Side chains at the interface of a minibinder and RimM

A methionine on one strand of the ribosome maturation factor RimM, here from Eubacteriales, lies among valines, a phenylalanine and a proline, with acidic residues nearby. A 65-residue minibinder meets this surface with its second and third helices. All structures and outcomes below are predictions from a model, and none has been checked by experiment.

Target sequence: MLIIGKIVKAQGIKGEVKIIPITDDVLRFNKLKKATVKGQEMTVESSRVQNDCAYVKFKGVDTRNDAELLQNEYVSVAREDAVKLPENTWFIVDILGSKVFVDDKEIGTLTDVMQNAAVDVYVVSDGKNETMFPALKDLIKNVDIDKKTITLDGKRFKEVAVEQV

Starting binder: RFEALIDFLEEFFPGNADARRLIRMMRFFEQHAEKNPGSESDEDRRDFEYSRRYAEREYRRFIAQ

The two are predicted to dock like this:
Amino acid sequence: MLIIGKIVKAQGIKGEVKIIPITDDVLRFNKLKKATVKGQEMTVESSRVQNDCAYVKFKGVDTRNDAELLQNEYVSVAREDAVKLPENTWFIVDILGSKVFVDDKEIGTLTDVMQNAAVDVYVVSDGKNETMFPALKDLIKNVDIDKKTITLDGKRFKEVAVEQV
Amino acid sequence: RFEALIDFLEEFFPGNADARRLIRMMRFFEQHAEKNPGSESDEDRRDFEYSRRYAEREYRRFIAQ
């Protein structure tokens, strides 16, 4: 379980609680559907974020007294429900050295990632030539960190890749 | 567009690793723009233009130090 906030007080008279976030992503509370409090899984009926605090109504917590019983308790989620890296996002250190394929054809090894504001540039070498391409979602079809392989879409690759001569 | 900036870096910062990296980035964006002038989506075009402007700002920051 991963702690995402702490209940600090009852809010109002209808069972809402005020939560101080412990996570960097305060807005994740707007999407919260369930959490664990005092070792029990609780359903979120409604939530709002205001002034860097979250205000949550849990099912079955209907009065101020109910909410006050939860004061000073931590709010947790399963690690699989925690904020994750965006789909198809990887750390550079995990992908350097990967074999790069265009469709089924190996074109070389990823030797560098040149980070940029909006578009990172991948550099692939076959020992003779370098090929550079932007890290686009519709170009990179698969990344396998365990096998050290990257597979690119052949049509998109022809459109965006640049070979250094 | 970047050609003059690249020439300056090559003349005055030969062998500088940071300058070489900036040159490679600038060459990529220039060559990419020549290759795909009208086939990319509007979103991709805006991202590439933002990245090109960022590369220019990094050049200015580099030569100012």
């Amino acid at each position: 379980m991963l702690i995402i906030g702490k209940i600090v007080k009852a809010q109002g008279i209808k069972g809402e609680v005020k939560i101080i976030p412990i996570t960097d992503d305060v807005l994740r509370f707007n999407k919260l559907k369930k959490a664990t409090v005092k070792g029990q899984e609780m359903t979120v009926e409604s939530s709002r974020v205001q002034n860097d605090c979250a205000y949550v109504k849990f099912k079955g917590v209907d009065t101020r007294n109910d909410a006050e019983l939860l004061q000073n308790e931590y709010v947790s989620v399963a690690r699989e429900d925690a904020v994750k890296l965006p789909e198809n996002t990887w750390f550079i250190v995990d992908i350097l050295g990967s074999k790069v394929f265009v469709d089924d054809k190996e074109i070389g090894t990823l030797t560098d990632v040149m980070q940029n504001a909006a578009v990172d540039v991948y550099v692939v070498s076959d020992g003779k030539n370098e090929t550079m391409f932007p890290a686009l979602k519709d170009l990179i079809k698969n990344v396998d960190i365990d096998k050290k392989t990257i597979t690119l879409d052949g049509k998109r690759f022809k459109e965006v890749a640049v070979e250094q001569v | 567009r970047f050609e003059a900036l690249i020439d300056f870096l090559e003349e005055f910062f030969p062998g500088n690793a940071d300058a070489r990296r900036l040159i490679r980035m600038m060459r990529f964006f220039e060559q990419h723009a020549e290759k795909n002038p009208g086939s990319e989506s509007d979103e991709d075009r805006r991202d590439f233009e933002y990245s090109r402007r960022y590369a220019e700002r990094e050049y200015r920051r580099f030569i100012a130090q």

Each mutant is compared with its parent, the best design so far. Substitutions are always in the binder, and residues numbered above 100 belong to the target.

1. After R24F+N36G, the binder is predicted to hold the target more loosely than the parent does. Binder Arg24 forms salt bridges with target Asp112 and Glu130, while Asn36 hydrogen-bonds to the Glu159 backbone. Neither replacement side chain can do the same, but the mutant has no reliable pose and either loss could matter.

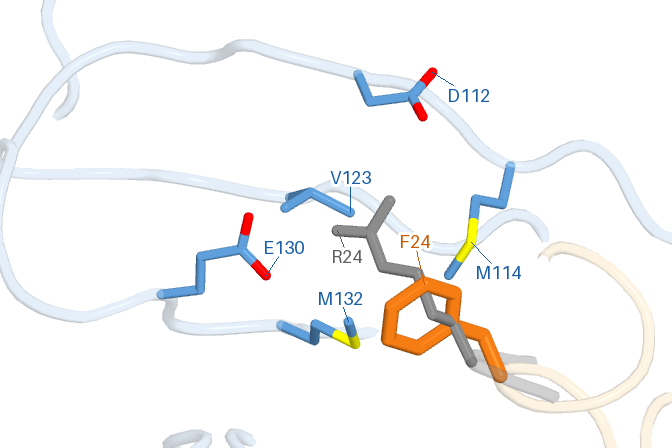
R24F near target Asp112, Glu130 and Met132, with the old side chain gray, the new one orange and target residues blue. Each close-up shows one of several predicted models, with close polar atoms joined by dashes; a bond that most other predictions lack is treated as absent in the text.

2. F28Q+F29L shifts predicted binding very unfavorably. Binder Phe28 lies against target Val121, Met132, Phe133, Pro134 and Val162, and Phe29 touches Asn116. A polar amide probably suits that hydrophobic patch poorly, although this pair, which cannot be confidently placed, does not separate the substitutions.

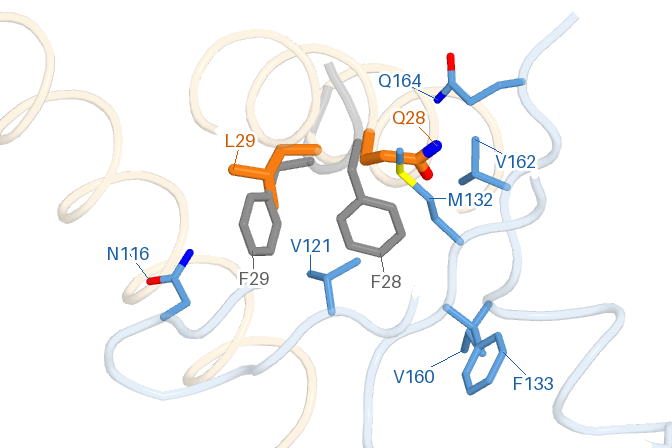
F28Q+F29L near target Asn116, Val121, Met132 and Phe133.

3. On this prediction, D47E+S51M would make binding much weaker. Binder Asp47 touches target Ala118, and Ser51 hydrogen-bonds to the backbone of Ala118 and Val119. No dependable pose emerges; the longer side chains may crowd this loop.

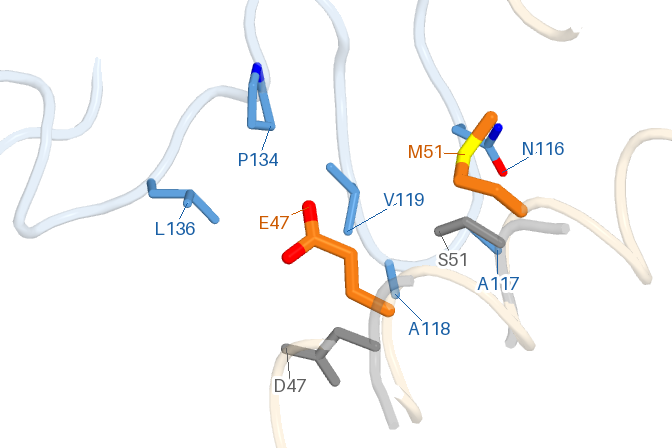
D47E+S51M beside target Ala117, Ala118 and Val119.

4. With Y50F, the modelled binder binds about as well as the parent. Tyr50 rests on target Ala117 and Ala118, whereas phenylalanine touches only Ala117. The hydroxyl appears dispensable, but with nothing gained, Tyr50 stays.

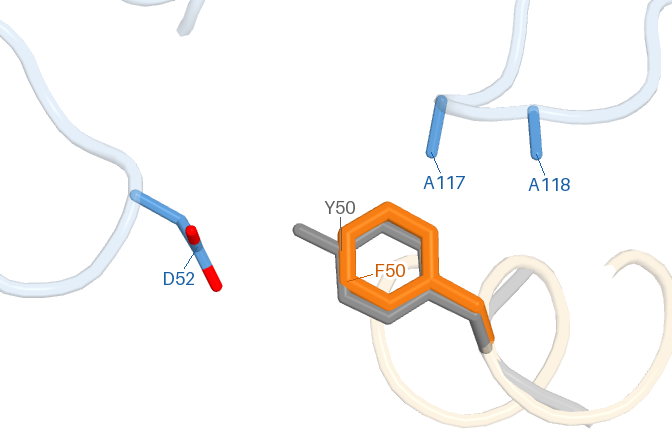
Y50F beside target Ala117 and Ala118.

5. Against the parent, F48T likely loses on predicted binding. Binder Phe48 covers target Val119, Pro134 and Leu136. Threonine is probably too short and polar to span these hydrophobic side chains, and the mutant's placement is uncertain.

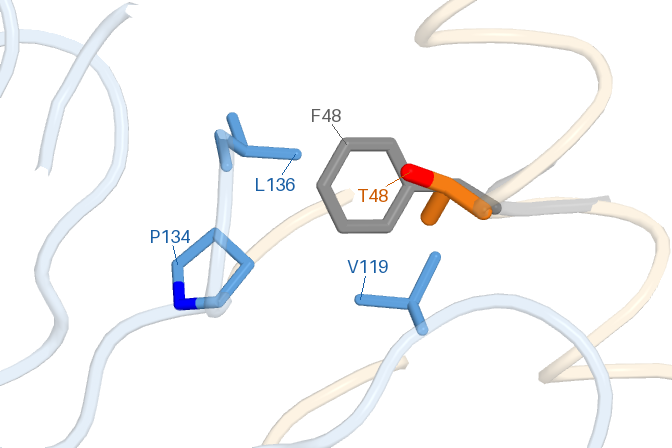
F48T facing target Val119, Pro134 and Leu136.

6. Where N36R+S51T is made, computed affinity slips, and no trustworthy pose remains. Arginine may fit the target's Glu159 backbone less well than Asn36, or threonine's extra methyl may obstruct Ser51's close approach to Ala118 and Val119.

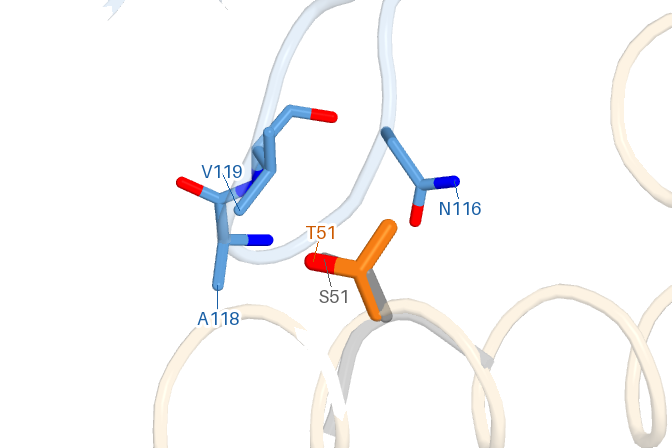
S51T beside target Asn116, Ala118 and Val119.

7. After K35Y+N36E, the predicted hold is looser than the parent's. Binder Lys35 hydrogen-bonds to the backbone of target Lys158 and Ala161, at a helix end where exposed carbonyls typically welcome positive charge. Tyrosine removes that charge, and Glu36 puts an acid near Glu159. Without a credible pose, both explanations remain inferences.

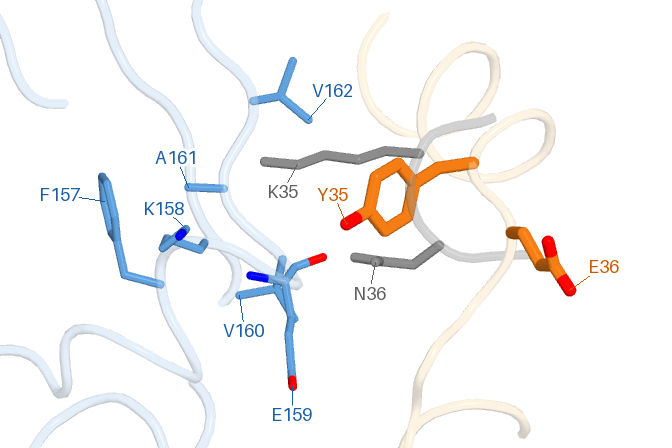
K35Y+N36E near target Lys158, Glu159 and Ala161.

8. Y54D, placed in the parent, shifts predicted binding favorably. Tyr54 leans on target Asn116 and Ala117. Aspartate touches Ala117 and the target's Ile22 and hydrogen-bonds to the Ala117 backbone, while binder Ser51 gains a hydrogen bond to Asn116. A short acceptor seems to suit this loop better than a ring. This mutant becomes the parent.

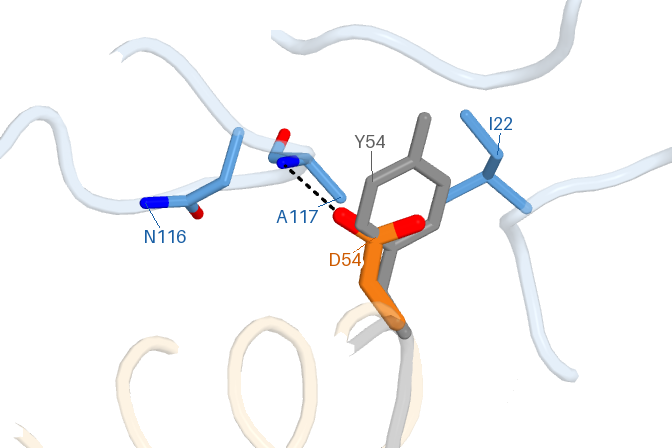
Y54D near target Ile22, Asn116 and Ala117.

9. By the model, Q31P would weaken binding. Proline keeps Gln31's contact with target Val162 but loses its hydrogen bond to Gln164. Binder Arg21 also gives up its bonds to Asp112 and Val113 for one to the Gln115 backbone, and Arg24 leaves Met132. Proline may distort helix 2, explaining these distant changes.

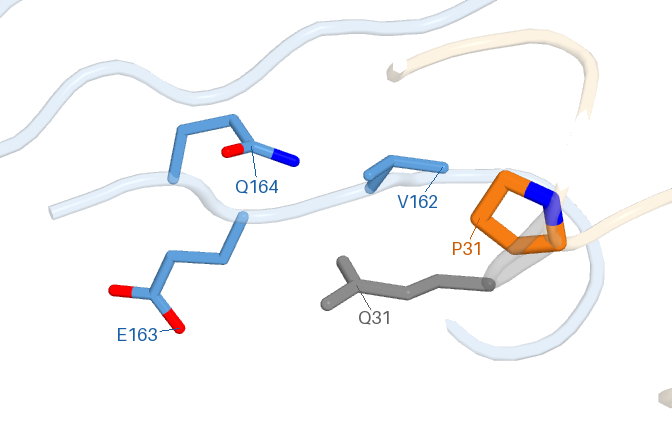
Q31P beside target Val162 and Gln164.

10. With H32M+D44Y, the binder is expected to bind more loosely. Position 32 moves from target Val160 to Pro134, and Tyr44 trades Asp44's salt bridge with Arg156 for packing against Leu136 and Val160. The pose shifts, and binder Phe48 loses Val119 and Pro134. The new packing apparently fails to repay these losses.

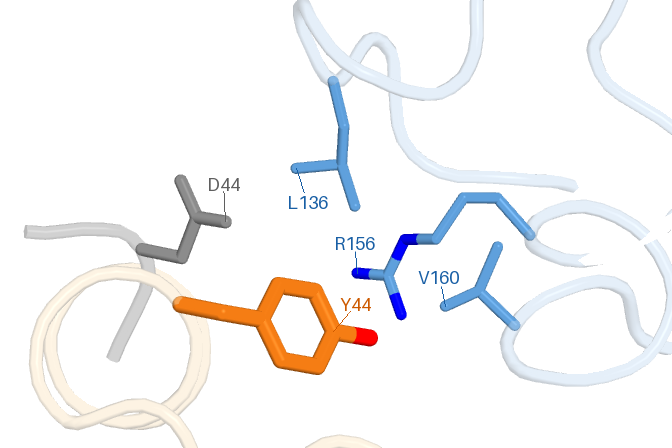
D44Y near target Leu136, Arg156 and Val160.

11. Against the parent, F28M+S51T likely loses heavily on modelled binding, and its pose is unresolved. Methionine is hydrophobic but lacks Phe28's broad, flat face for the patch around target Phe133. Threonine may also disturb Ser51's hydrogen bonds, so the cost cannot be apportioned.

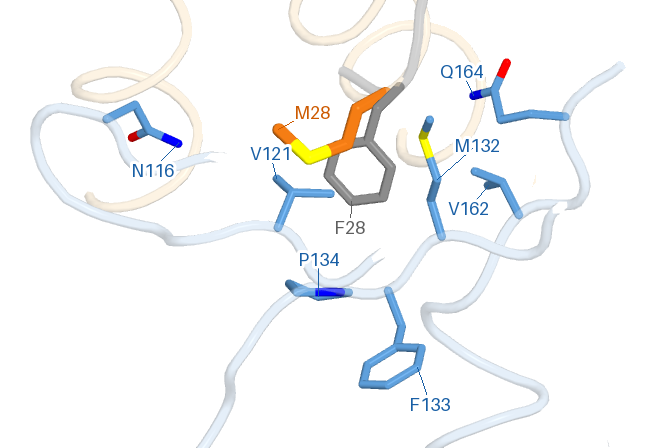
F28M among target Val121, Met132, Phe133 and Pro134.

12. Where H32L is made, predicted affinity climbs. Leucine, like histidine, touches target Val160, and is plausibly the better partner for a nonpolar side chain. Binder Lys35 gains packing against Glu159 and Val160, and Glu40 forms a salt bridge with Arg156, although the Arg24–Met132 contact and Ser51–Ala118 hydrogen bond disappear. Leu32 is carried forward.

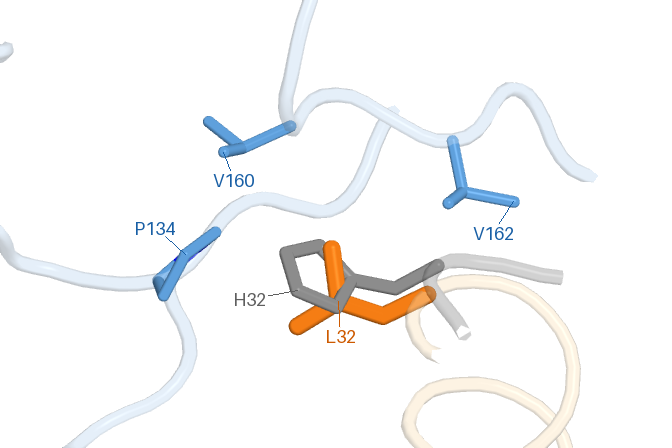
H32L near target Pro134, Val160 and Val162.

13. After F29L+Q31E, the modelled binder holds on about as tightly as the parent. Leucine loses Phe29's contact with target Val121, and glutamate keeps Val162 but not the hydrogen bond to Gln164. Binder Lys35, Glu40 and Ser51 also lose interactions, so the contacts do not explain the tie. The parent is retained.

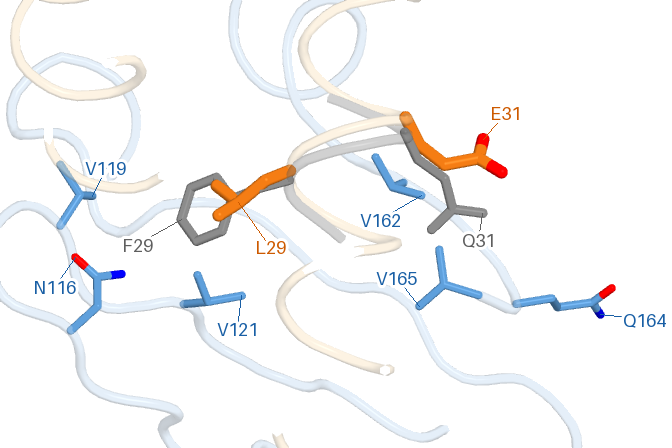
F29L+Q31E near target Val121, Val162 and Gln164.

14. D18E+D47L moves predicted binding in a favorable direction. Neither acid at binder position 18 steadily touches the target, while Leu47 extends Asp47's contact with Ala118 to Val119. Binder Phe48 gains Val160 and Asp54 hydrogen-bonds to Asn116, though the Arg21–Val113, Lys35–Val160 and Glu40–Arg156 interactions lapse. Nonpolar packing is a plausible cause, but leucine's effect is not isolated. Both substitutions are kept.

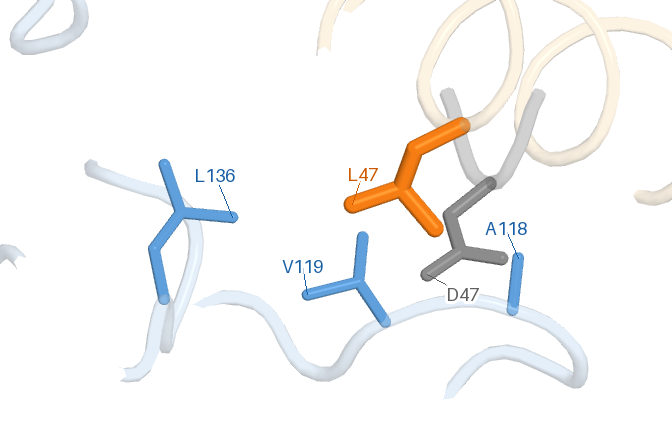
D47L beside target Ala118, Val119 and Leu136.

15. On this prediction, L47F would make binding weaker. The ring keeps target Ala118 and Val119 and also reaches Leu136, but binder Phe48 loses Pro134 and Met25 loses Asn116. Extra bulk may unseat neighboring side chains, so a wider reach need not mean a better fit.

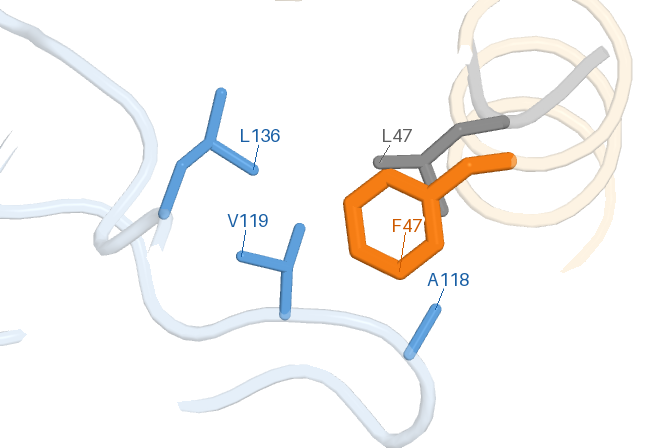
L47F beside target Ala118, Val119 and Leu136.

16. With F28Q alone, the binder is predicted to bind far more loosely and has no convincing pose. This isolates position 28: glutamine apparently cannot replace the ring on the target's hydrophobic patch, which could by itself account for mutant 2.

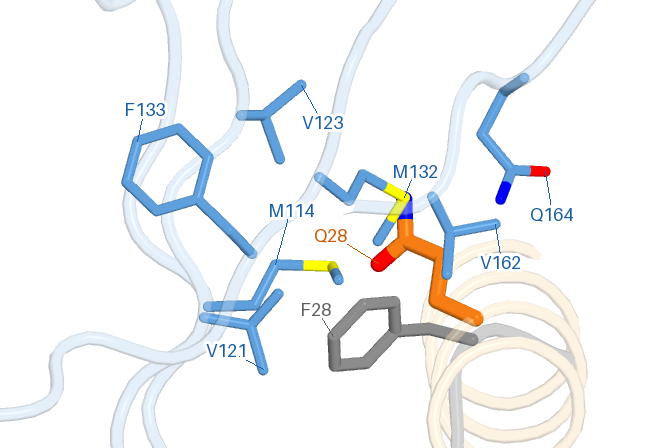
F28Q among target Val121, Met132, Phe133 and Val162.

17. Against the parent, R24K+S51A likely wins on computed binding. Lys24 keeps Arg24's salt bridge with target Glu130 and its contact with Met114, giving up Asp112 but adding Met132. Ser51 only grazes the target loop in this parent, whereas Ala51 hydrogen-bonds to Asn116 through its own backbone. Alanine's small size and preference for helices may help, but the credit cannot be divided. Both substitutions are kept.

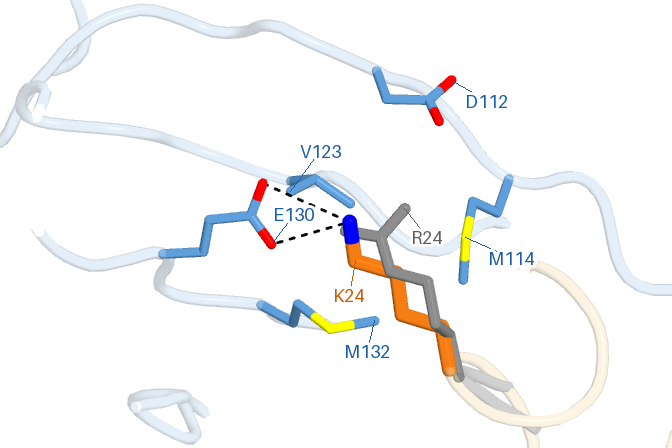
R24K near target Asp112, Met114, Glu130 and Met132.

The best design overall is mutant 17, carrying D18E+R24K+H32L+D47L+S51A+Y54D. Its interface is modelled with confidence, and it is predicted to bind far better than the starting binder.

Final binder: RFEALIDFLEEFFPGNAEARRLIKMMRFFEQLAEKNPGSESDEDRRLFEYARRDAEREYRRFIAQ

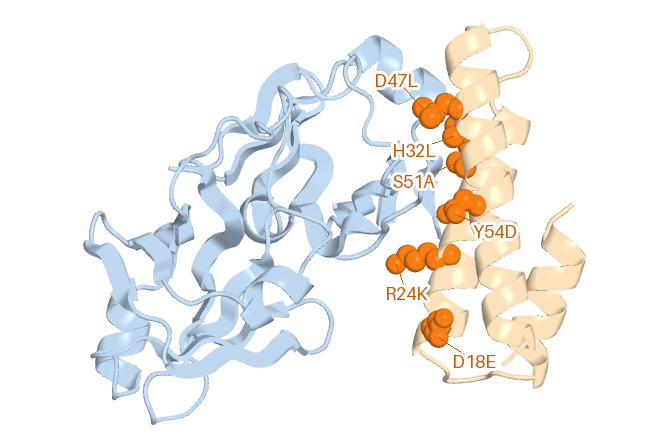
The final complex, with the target pale blue, the binder pale orange and side chains that differ from the start as orange spheres.

The predictions favor a hydrophobic center built on binder Phe28, against target Val121, Met132, Phe133, Pro134 and Val162, and Phe48, against Pro134, Leu136 and Val160. Leucine suits the flanking positions 32 and 47. Along the target's Asn116–Val119 loop, they favor a small residue at 51 and a short hydrogen-bond acceptor at 54, while 50 accepts tyrosine or phenylalanine.

Around the rim, the favored design sets positive charges at binder positions 21 and 24 against target Asp112 and Glu130, Asp44 against Arg156, and Lys35 and Asn36 against the backbone of the target's helix. The predictions argue against polar replacements for Phe28 or Phe48, proline at 31 and an aromatic ring at 47. Enlarging position 51 and replacing Asn36 also look unfavorable, although both are seen only alongside other substitutions.